# Side-chain substitutions in a minibinder for a Piscirickettsiaceae monooxygenase

The target is a monooxygenase from Piscirickettsiaceae, or possibly one domain of it.

Target sequence: MRSKPIQLGAMLHITPQLGQSAAQTYQSFTDLVQDLDHLGFDHAWVTEHHFNDMSLTPAPTQIMGHLLAKTERIQVGAAALLVGFHNPIAVAEQLAVLDRLYPRRVLCGFAKGGPFESQNSAFKADKDLSRSRMLEALPAMLELWQEQGACTHHGEHFQWQQLNLQPNAEITAQQLFVASGDAQTIAMAVQNGLGLMAAQFWDFDKIQQQITLYKRHAETYFSKPKPPRMMAARGLFMDRNAAVAKQQALEHIRSFREQKAKHWGKAPGPMAKLQPEEMLERMLCGTPEEVMDKVIHLLHNGVTDLVLNPLTQNHCLRTEQLHWFYNEIWQNLPNHTFAKSMAS

Starting binder sequence: SSSISSAAKAKYLMMVKDNLLALKVLFPKYYNMFAEFVERFLANPSAEMEKEYEELMKEAVEEHGDDEYDDEDGQSLEDLLEDMLKTLMKLL

A model of the two together, with the target as the first chain:
């Protein structure tokens, strides 16, 4: 049986604030996830970044294990684990251990790799092979978790003989997502029943195109096709004054672009050409009424898992934003909104 | 290799079909052009057709211009067409 048709999560960056040590940063992050667990969030997500002083998340499965141990009910996932950097057997083992320790509480989003040359070089990841490696690895990992007895695999990238995963796992495709929206990744996701993850600044048309492609592939493979589980992460900043919310969002966009250009060494991509107002429209920023309208729009267009990314990393301020959203927006959503999203 | 199994051939044909479906949904302006090429290729496969495809692809990618989103997270027209070509060449 599927969980609730619509779920609420948070993507929580582990970013040191002024004067914080790494240890203090991990502690305030842990406190926040415990708070969200008590409040009633369905899941929390961590990223994977390497060599990045703005994101202390080089080992997402270890961080997931820590959070799961410190919470009681909330599901915890990676958004996204960079499977192209890792041995798929090792990833399957790590997730299996978490699944046995914390049954039905493990989620995982997968990406083939990241855009940053420093990470690719250090992990000896061939950017040209990363997608084909992920397309082979994910179905093979599902087999390792789900098959009774030993598994043998003979693929282009990976080969193994008679591996019996220990511990066993009860991980299902419903717990898994892919972060890439390319044609072959979506086809693989459909074939294996995986969900999709939308990027933070995809507009509604892009999200809808991805859902449409998934549904069209499902029609070619199955007599009773199902829509995807669709996770969408969105920047969050609410204020009772619309101008204040807009100003905070525009400042965040400016800072984000400066950090991307300065620290991560990427040539300007297509998002660098978007006007700040275009990026603002793709965020949950505004008055509570404006934010509610945007949330309803996402849910009507096939988003099943709304994941909040607070624009501020200040512990007190982002905690306040998440509580405010939960109590004023999430708790007041019209019930039949969810039914329409699942029916289409 | 010089000879592919029946299962491998079926796999590559399905991959071409998946790429054409994505082209139709994501880049409909270019669908007919490449669907017609694929039909001709599958009817009479030839290594010489690779250059014809590359010319069509270069022209379409130049006309389309930059994609709006970061390539790591989405599907570009160029990558889609390149993937389809690589798959077609495996059917030779």
């Amino acid at each position: 049986m599927r969980s609730k048709p619509i779920q609420l999560g948070a993507m929580l960056h582990i970013t040191p604030q002024l004067g914080q040590s790494a240890a203090q940063t991990y502690q305030s992050f842990t406190d926040l996830v415990q708070d969200l667990d008590h409040l009633g969030f369905d899941h929390a997500w961590v990223t994977e970044h390497h060599f990045n002083d703005m994101s202390l998340t080089p080992a997402p499965t270890q961080i997931m294990g820590h959070l799961l141990a410190k919470t009681e009910r909330i599901q915890v996932g990676a958004a996204a684990l960079l499977v192209g950097f890792h041995n798929p057997i090792a990833v399957a083992e790590q997730l299996a251990v978490l699944d046995r320790l914390y049954p039905r509480r493990v989620l995982c989003g997968f990406a083939k790799g990241g855009p940053f040359e420093s990470q690719n070089s250090a992990f000896k990841a061939d950017k040209d092979l990363s997608r084909s490696r992920m397309l082979e690895a994910l179905p093979a990992m599902l087999e390792l978790w789900q098959e009774q007895g030993a598994c043998t695999h003979h693929g282009e990238h990976f080969q193994w003989q008679q591996l019996n995963l220990q511990p066993n796992a009860e991980i299902t495709a419903q717990q898994l997502f892919v972060a890439s929206g390319d044609a072959q990744t979506i086809a693989m996701a459909v074939q294996n029943g995986l969900g999709l993850m939308a990027a933070q600044f995809w507009d509604f048309d892009k999200i809808q195109q991805q859902i449409t492609l998934y549904k069209r592939h499902a029609e070619t493979y199955f007599s009773k096709p199902k829509p995807p589980r669709m996770m969408a992460a969105r920047g969050l900043f609410m204020d009772r004054n619309a101008a204040v919310a807009k100003q905070q969002a525009l400042e965040h966009i400016r800072s984000f672009r400066e950090q991307k250009a300065k620290h991560w060494g990427k040539a300007p991509g297509p998002m660098a050409k978007l006007q700040p107002e275009e990026m603002l429209e793709r965020m949950l920023c505004g008055t509570p009424e404006e934010v509610m309208d945007k949330v309803i729009h996402l849910l009507h267009n096939g988003v099943t898992d709304l994941v909040l990314n607070p624009l501020t990393q200040n512990h007190c301020l982002r905690t306040e934003q998440l509580h405010w959203f939960y109590n004023e927006i999430w708790q007041n959503l019209p019930n039949h909104t969810f039914a329409k999203s699942m029916a289409s | 290799s010089s000879s592919i199994s029946s299962a491998a051939k079926a796999k590559y044909l399905m991959m071409v079909k998946d790429n054409l479906l994505a082209l139709k949904v994501l880049f409909p302006k270019y669908y007919n052009m490449f669907a017609e090429f694929v039909e001709r290729f599958l009817a009479n496969p030839s290594a010489e057709m690779e250059k014809e495809y590359e010319e069509l692809m270069k022209e379409a990618v130049e006309e389309h211009g930059d994609d709006e989103y970061d390539d790591e997270d989405g599907q570009s027209l160029e990558d889609l067409l390149e993937d389809m070509l690589k798959t077609l060449m495996k059917l030779l």

Every structure and every effect on binding described here is a computed prediction, not a measurement.

## The binder's acidic loop and nearby helices

The first variant carries Asp70→Gln, and is predicted to bind about as well as the starting design. Binder position 70 sits in a loop and only grazes the target's Pro270 with either side chain, so its charge seems to matter little. The parent sequence, meaning the best design so far, stays the same.

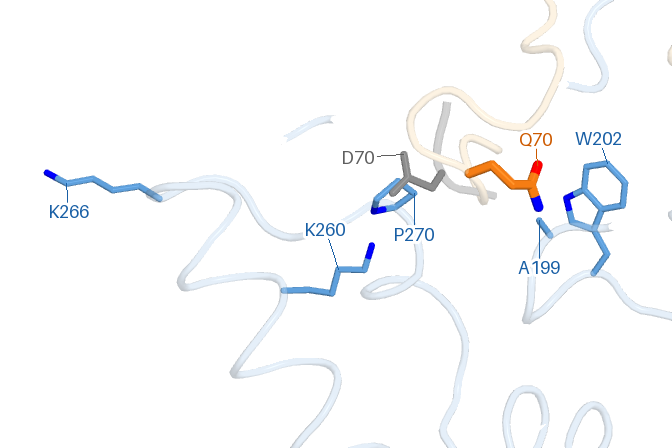
Asp70→Gln, with the old side chain in gray, the new one in orange, and target residues including Trp202 and Pro270 in blue. Only one of the repeated predictions is pictured each time, with dashes for its possible hydrogen bonds; the text counts only contacts that most of the models share.

Once Glu68→Ile and Gln75→Glu are introduced together, predicted binding becomes far weaker, and both are dropped. In the parent's loop, Glu68 brushes the target's Pro270, while Gln75 rests against target Asp182 and hydrogen-bonds to the backbone of Ala183. The variant cannot be placed reliably on the target. An acid beside Asp182 could be repelled, but the effects of the two substitutions cannot be separated.

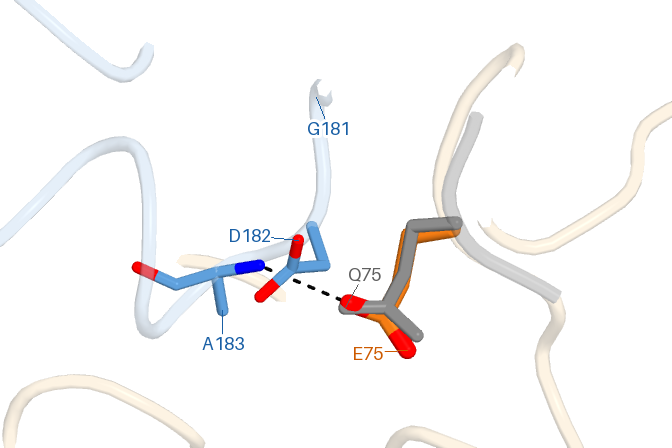
Gln75→Glu with target residues Gly181, Asp182 and Ala183.

If the binder takes on Leu21→His and Asp70→Pro, the complex is expected to form much less readily, so the parent sequence stands. Leu21, on the binder's first helix, originally lies against the target's Arg216 and His217, and no dependable bound structure emerges for the variant. A polar histidine may suit that patch poorly, or proline may distort the loop at position 70.

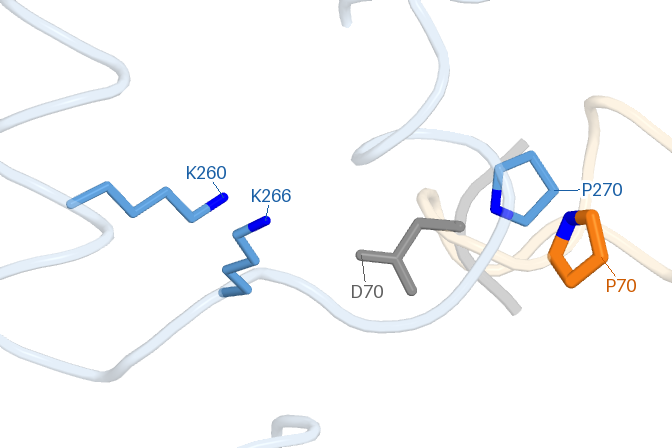
Asp70→Pro with the target's Lys260, Lys266 and Pro270.

Relative to the parent sequence, Asp70→Glu with Gln75→Glu gives a poorer predicted binder, and neither is kept. The longer Glu70 reaches the target's Lys273 to form a salt bridge. Binder Glu75 retains the hydrogen bond to target Ala183 but puts a negative charge next to Asp182. That repulsion plausibly outweighs the new bridge, which would fit both variants containing Glu75.

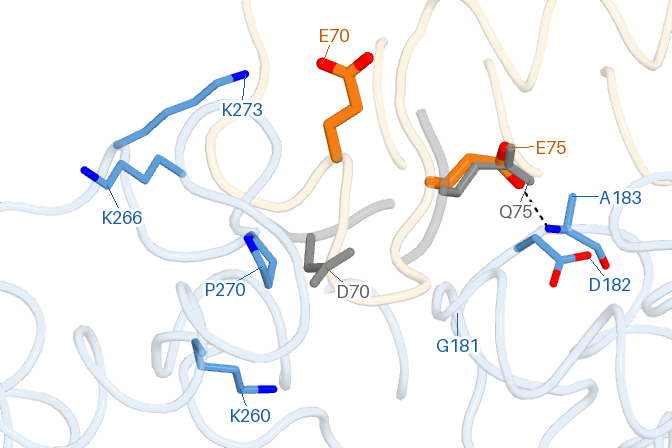
Gln75→Glu and Asp70→Glu with target residues including Asp182, Ala183 and Lys273.

With Tyr69→Arg and Leu80→Tyr in place, the design becomes a far weaker binder in the prediction, and is set aside. The parent's Tyr69 nestles among the target's Phe201, Trp202, Lys206 and Arg282 and hydrogen-bonds to the backbone of Asp203. Leu80, on the binder's fourth helix, only skims target Ala183. There is no trustworthy model of the new complex, but arginine might be repelled by the basic neighbours, or a tyrosine at 80 might be too bulky.

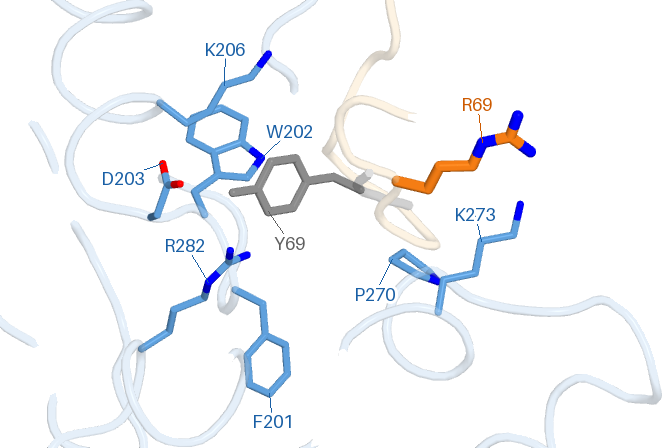
Tyr69→Arg with target residues including Phe201, Trp202, Lys206 and Arg282.

If the binder undergoes Ala22→Val alone, its complex is predicted to form far less readily, so alanine stays. This first-helix residue fits against the target's Ala183 and Leu213, and with valine no convincing binding arrangement is found. The likely reason is space: valine is also hydrophobic, but its branched side chain may hold the helix away from the target.

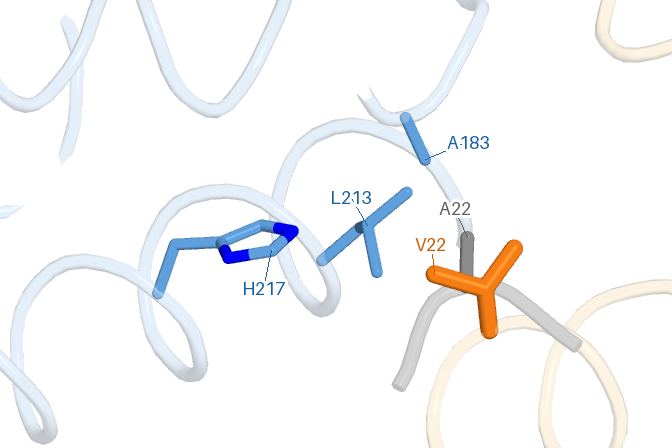
Ala22→Val with the target's Ala183, Leu213 and His217.

Compared with the parent sequence, Gln75→Asn makes a poorer binder in the model and is not retained. The shorter amide stays against target Asp182 and trades the hydrogen bond to the Ala183 backbone for bonds to Lys206, Gln210 and the Gly181 backbone. The contacts alone do not explain the loss, though glutamine's reach may suit this site better.

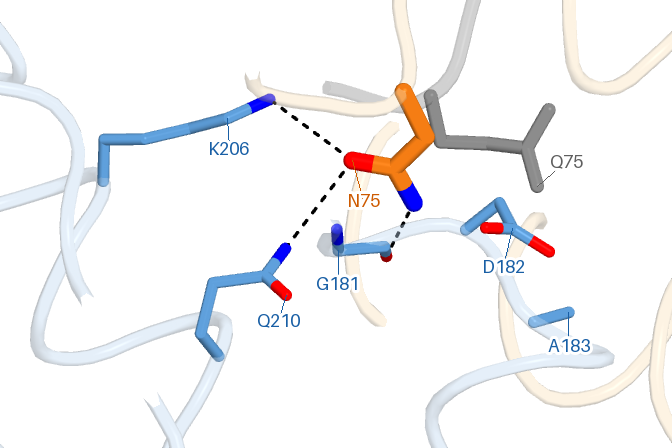
Gln75→Asn with target residues Gly181, Asp182, Ala183, Lys206 and Gln210.

## Around the target's Gln184, Arg131 and Tyr221

Once Asp18→Asn is introduced, the design is predicted to bind more tightly, and it becomes the new parent sequence. On the binder's first helix, Asp18 hydrogen-bonds to the target's His217 and Tyr221. Asn18 bonds to target Gln184 instead, while still lying against Ala187 and His217. An amide can donate as well as accept hydrogen bonds, and it costs less to shield from water than a charge does, either of which may help.

The change also reaches further along the binder: Leu21 gains contact with target Leu213, the backbone of Asp67 bonds to target Lys273, and Asp70 bonds to the backbone of target Gly269.

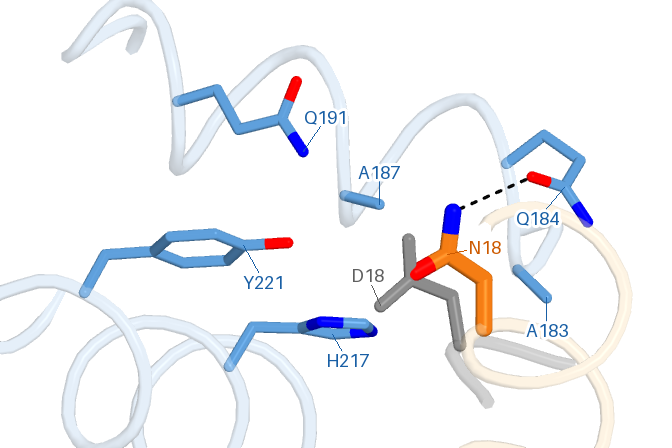
Asp18→Asn with target residues including Gln184, Ala187, His217 and Tyr221.

If this new parent undergoes Asp83→Gly, the complex is expected to form less readily, and the substitution is discarded. Asp83, on the binder's fourth helix, makes a salt bridge with the target's Arg131, whereas glycine makes no lasting contact. Binder Tyr69 also slips away from target Pro270. Losing the bridge is the simplest explanation, and glycine's low helix propensity may add to it.

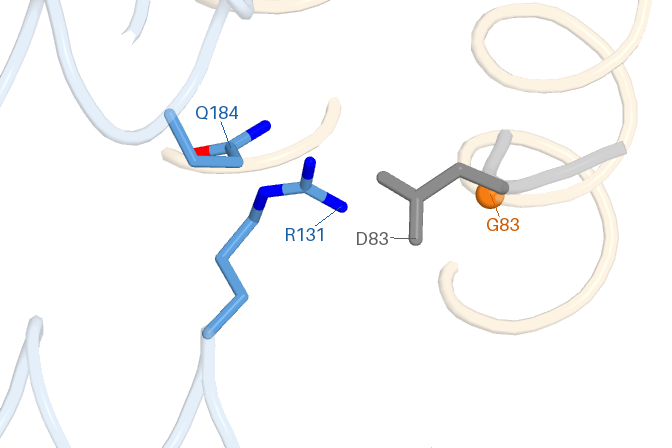
Asp83→Gly with the target's Arg131 and Gln184.

Relative to the parent sequence, Met14→Leu gives an equivalent predicted binder and is not carried forward. Met14, on the first helix, hardly reaches the target's Tyr221, and leucine makes only glancing contact with Tyr221 and Gln191. The binder's loop loses contacts with target Gly269 and Pro270 at no evident cost. Position 14 looks peripheral.

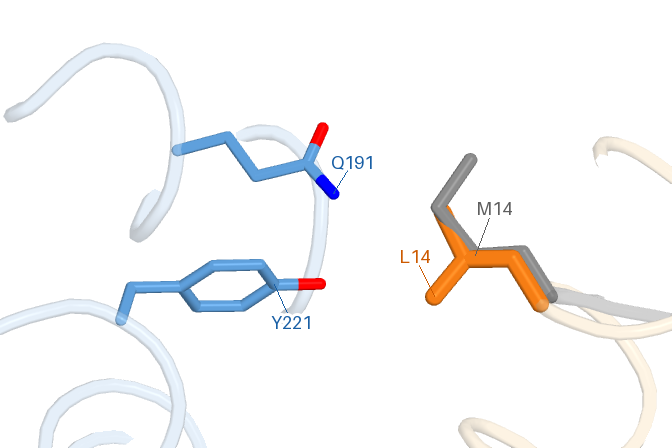
Met14→Leu with the target's Gln191 and Tyr221.

## Charged and hydrophobic patches across the interface

Once Met14→Gln and Tyr69→Glu are introduced, modelled binding is neither tighter nor weaker, so the parent sequence is unchanged. Gln14 remains at the fringe of target Tyr221. Glu69 still lies against target Trp202 and Lys206, but gives up the tyrosine's contact with Pro270 and its hydrogen bonds to Arg282 and the backbones of Phe201 and Asp203.

Elsewhere, binder Asp67 loses its bond to target Lys273, while like-charge pairings disappear between binder Lys24 and target Arg216 and between binder Glu68 and target Asp203. These effects may offset one another. In this combination at least, the well-connected tyrosine is replaceable.

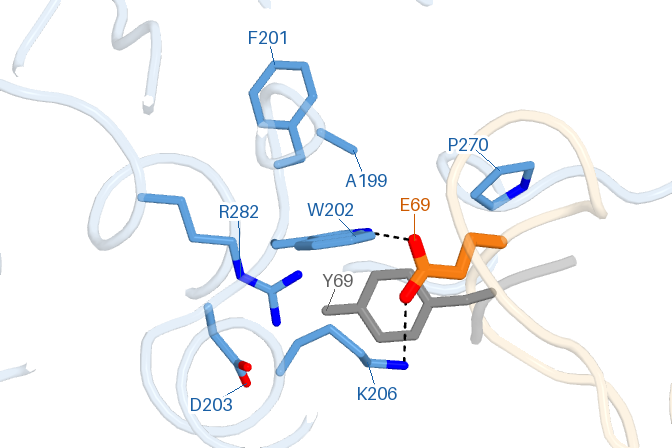
Tyr69→Glu with target residues including Trp202, Asp203, Lys206 and Arg282.

If the binder takes on Asp83→His, the complex is predicted to form far less readily, and aspartate is retained. Histidine gives up the salt bridge to target Arg131 and leans on Gln184 instead. The binder's Met15 and Asn18 both lose their hydrogen bonds to that glutamine, and new contacts elsewhere, such as a bond from Asn18 to target His217, do not compensate. Both substitutions at 83 remove the bridge, so the added disturbance around Gln184 may be why histidine fares so badly.

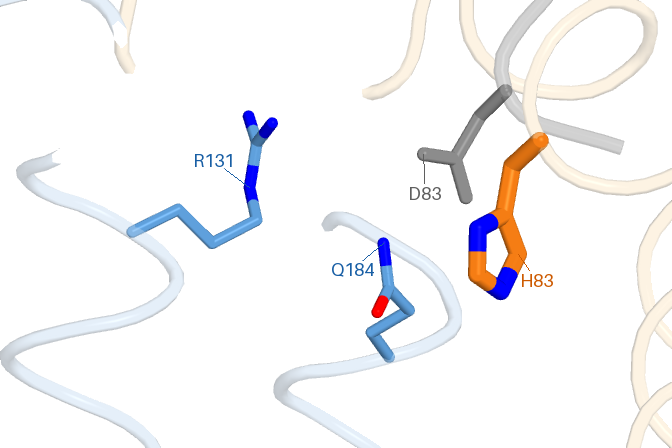
Asp83→His with the target's Arg131 and Gln184.

Against the parent sequence, Ala22→Arg with Leu26→Ile makes a much poorer predicted binder, and both are rejected. In the parent's first helix, Ala22 meets the target's Ala183 and Leu213, and Leu26 touches target Gln209. The variant has no reliable docked structure. Crowding by arginine would agree with the valine result at 22, although isoleucine at 26 could contribute too.

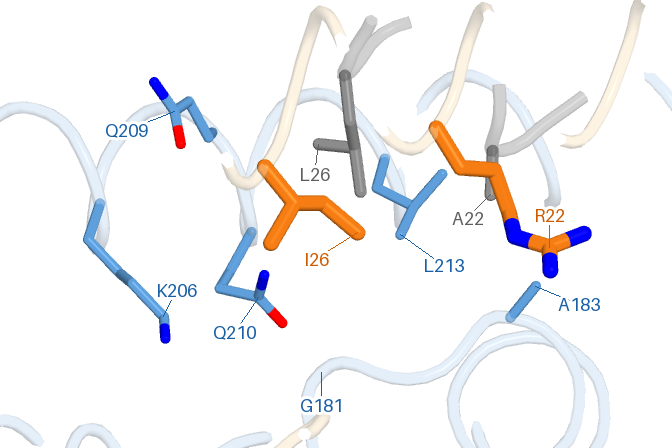
Ala22→Arg and Leu26→Ile with target residues including Ala183, Gln209 and Leu213.

With Lys24→Glu and Glu68→Ile introduced, the design becomes a tighter predicted binder, and both substitutions are kept. On the first helix, Lys24 holds a positive charge near the target's Arg216, and glutamate turns that pairing into a salt bridge. In the loop, Glu68 touches target Leu274 and bridges to Arg282, but also sits close to the acidic Asp203. Ile68 sheds both charge interactions and settles against target Lys273 and Leu274. Binder Glu72 also loses a salt bridge to target Lys127.

Relief of repulsion at either site could account for the gain, and neither substitution is tested alone. Ile68 also appears in the much weaker variant with Glu75, so it is unlikely to be the sole cause of that earlier result.

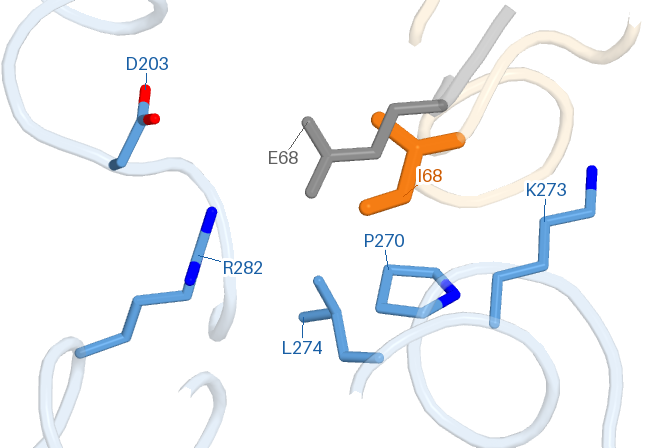
Glu68→Ile with target residues including Asp203, Lys273, Leu274 and Arg282.

## The interface as a whole

The best design combines Asp18→Asn, Lys24→Glu and Glu68→Ile. It is predicted to bind far better than the starting design, and its interface is modelled with confidence.

Final binder sequence: SSSISSAAKAKYLMMVKNNLLALEVLFPKYYNMFAEFVERFLANPSAEMEKEYEELMKEAVEEHGDDIYDDEDGQSLEDLLEDMLKTLMKLL

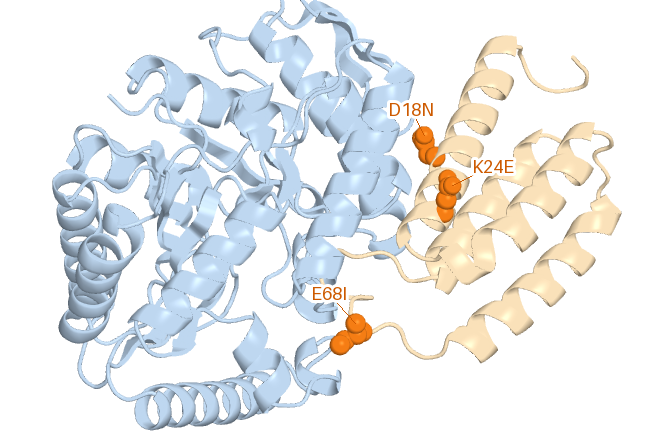
The final complex, with the target in pale blue, the binder in pale orange, and the side chains that differ from the start as orange spheres.

The predictions favor a binder whose first helix offers both polar and hydrophobic groups. Asn18, Asn19 and the backbone of Met15 hydrogen-bond to the target's Gln184, with a neutral amide preferred over an acid at 18. Binder Leu21, Ala22, Val25 and Leu26 cover the target helix from Gln209 to His217, and position 22 appears to need a very small side chain. Acids suit the positions facing target arginines: Asp83 opposite Arg131 and, on less direct evidence, Glu24 opposite Arg216.

In the binder's loop, the predictions favor glutamine at 75 and accommodate a hydrophobic residue at 68. Tyrosine at 69 fits against target Trp202 and Lys206, though glutamate is tolerated in one combination, and binder positions 14 and 70 allow some variation. The changes to avoid are extra bulk at 22, a shorter amide or probably an acid at 75, loss of the acid at 83, and anything likely to disturb the hydrogen bonds to the target's Gln184.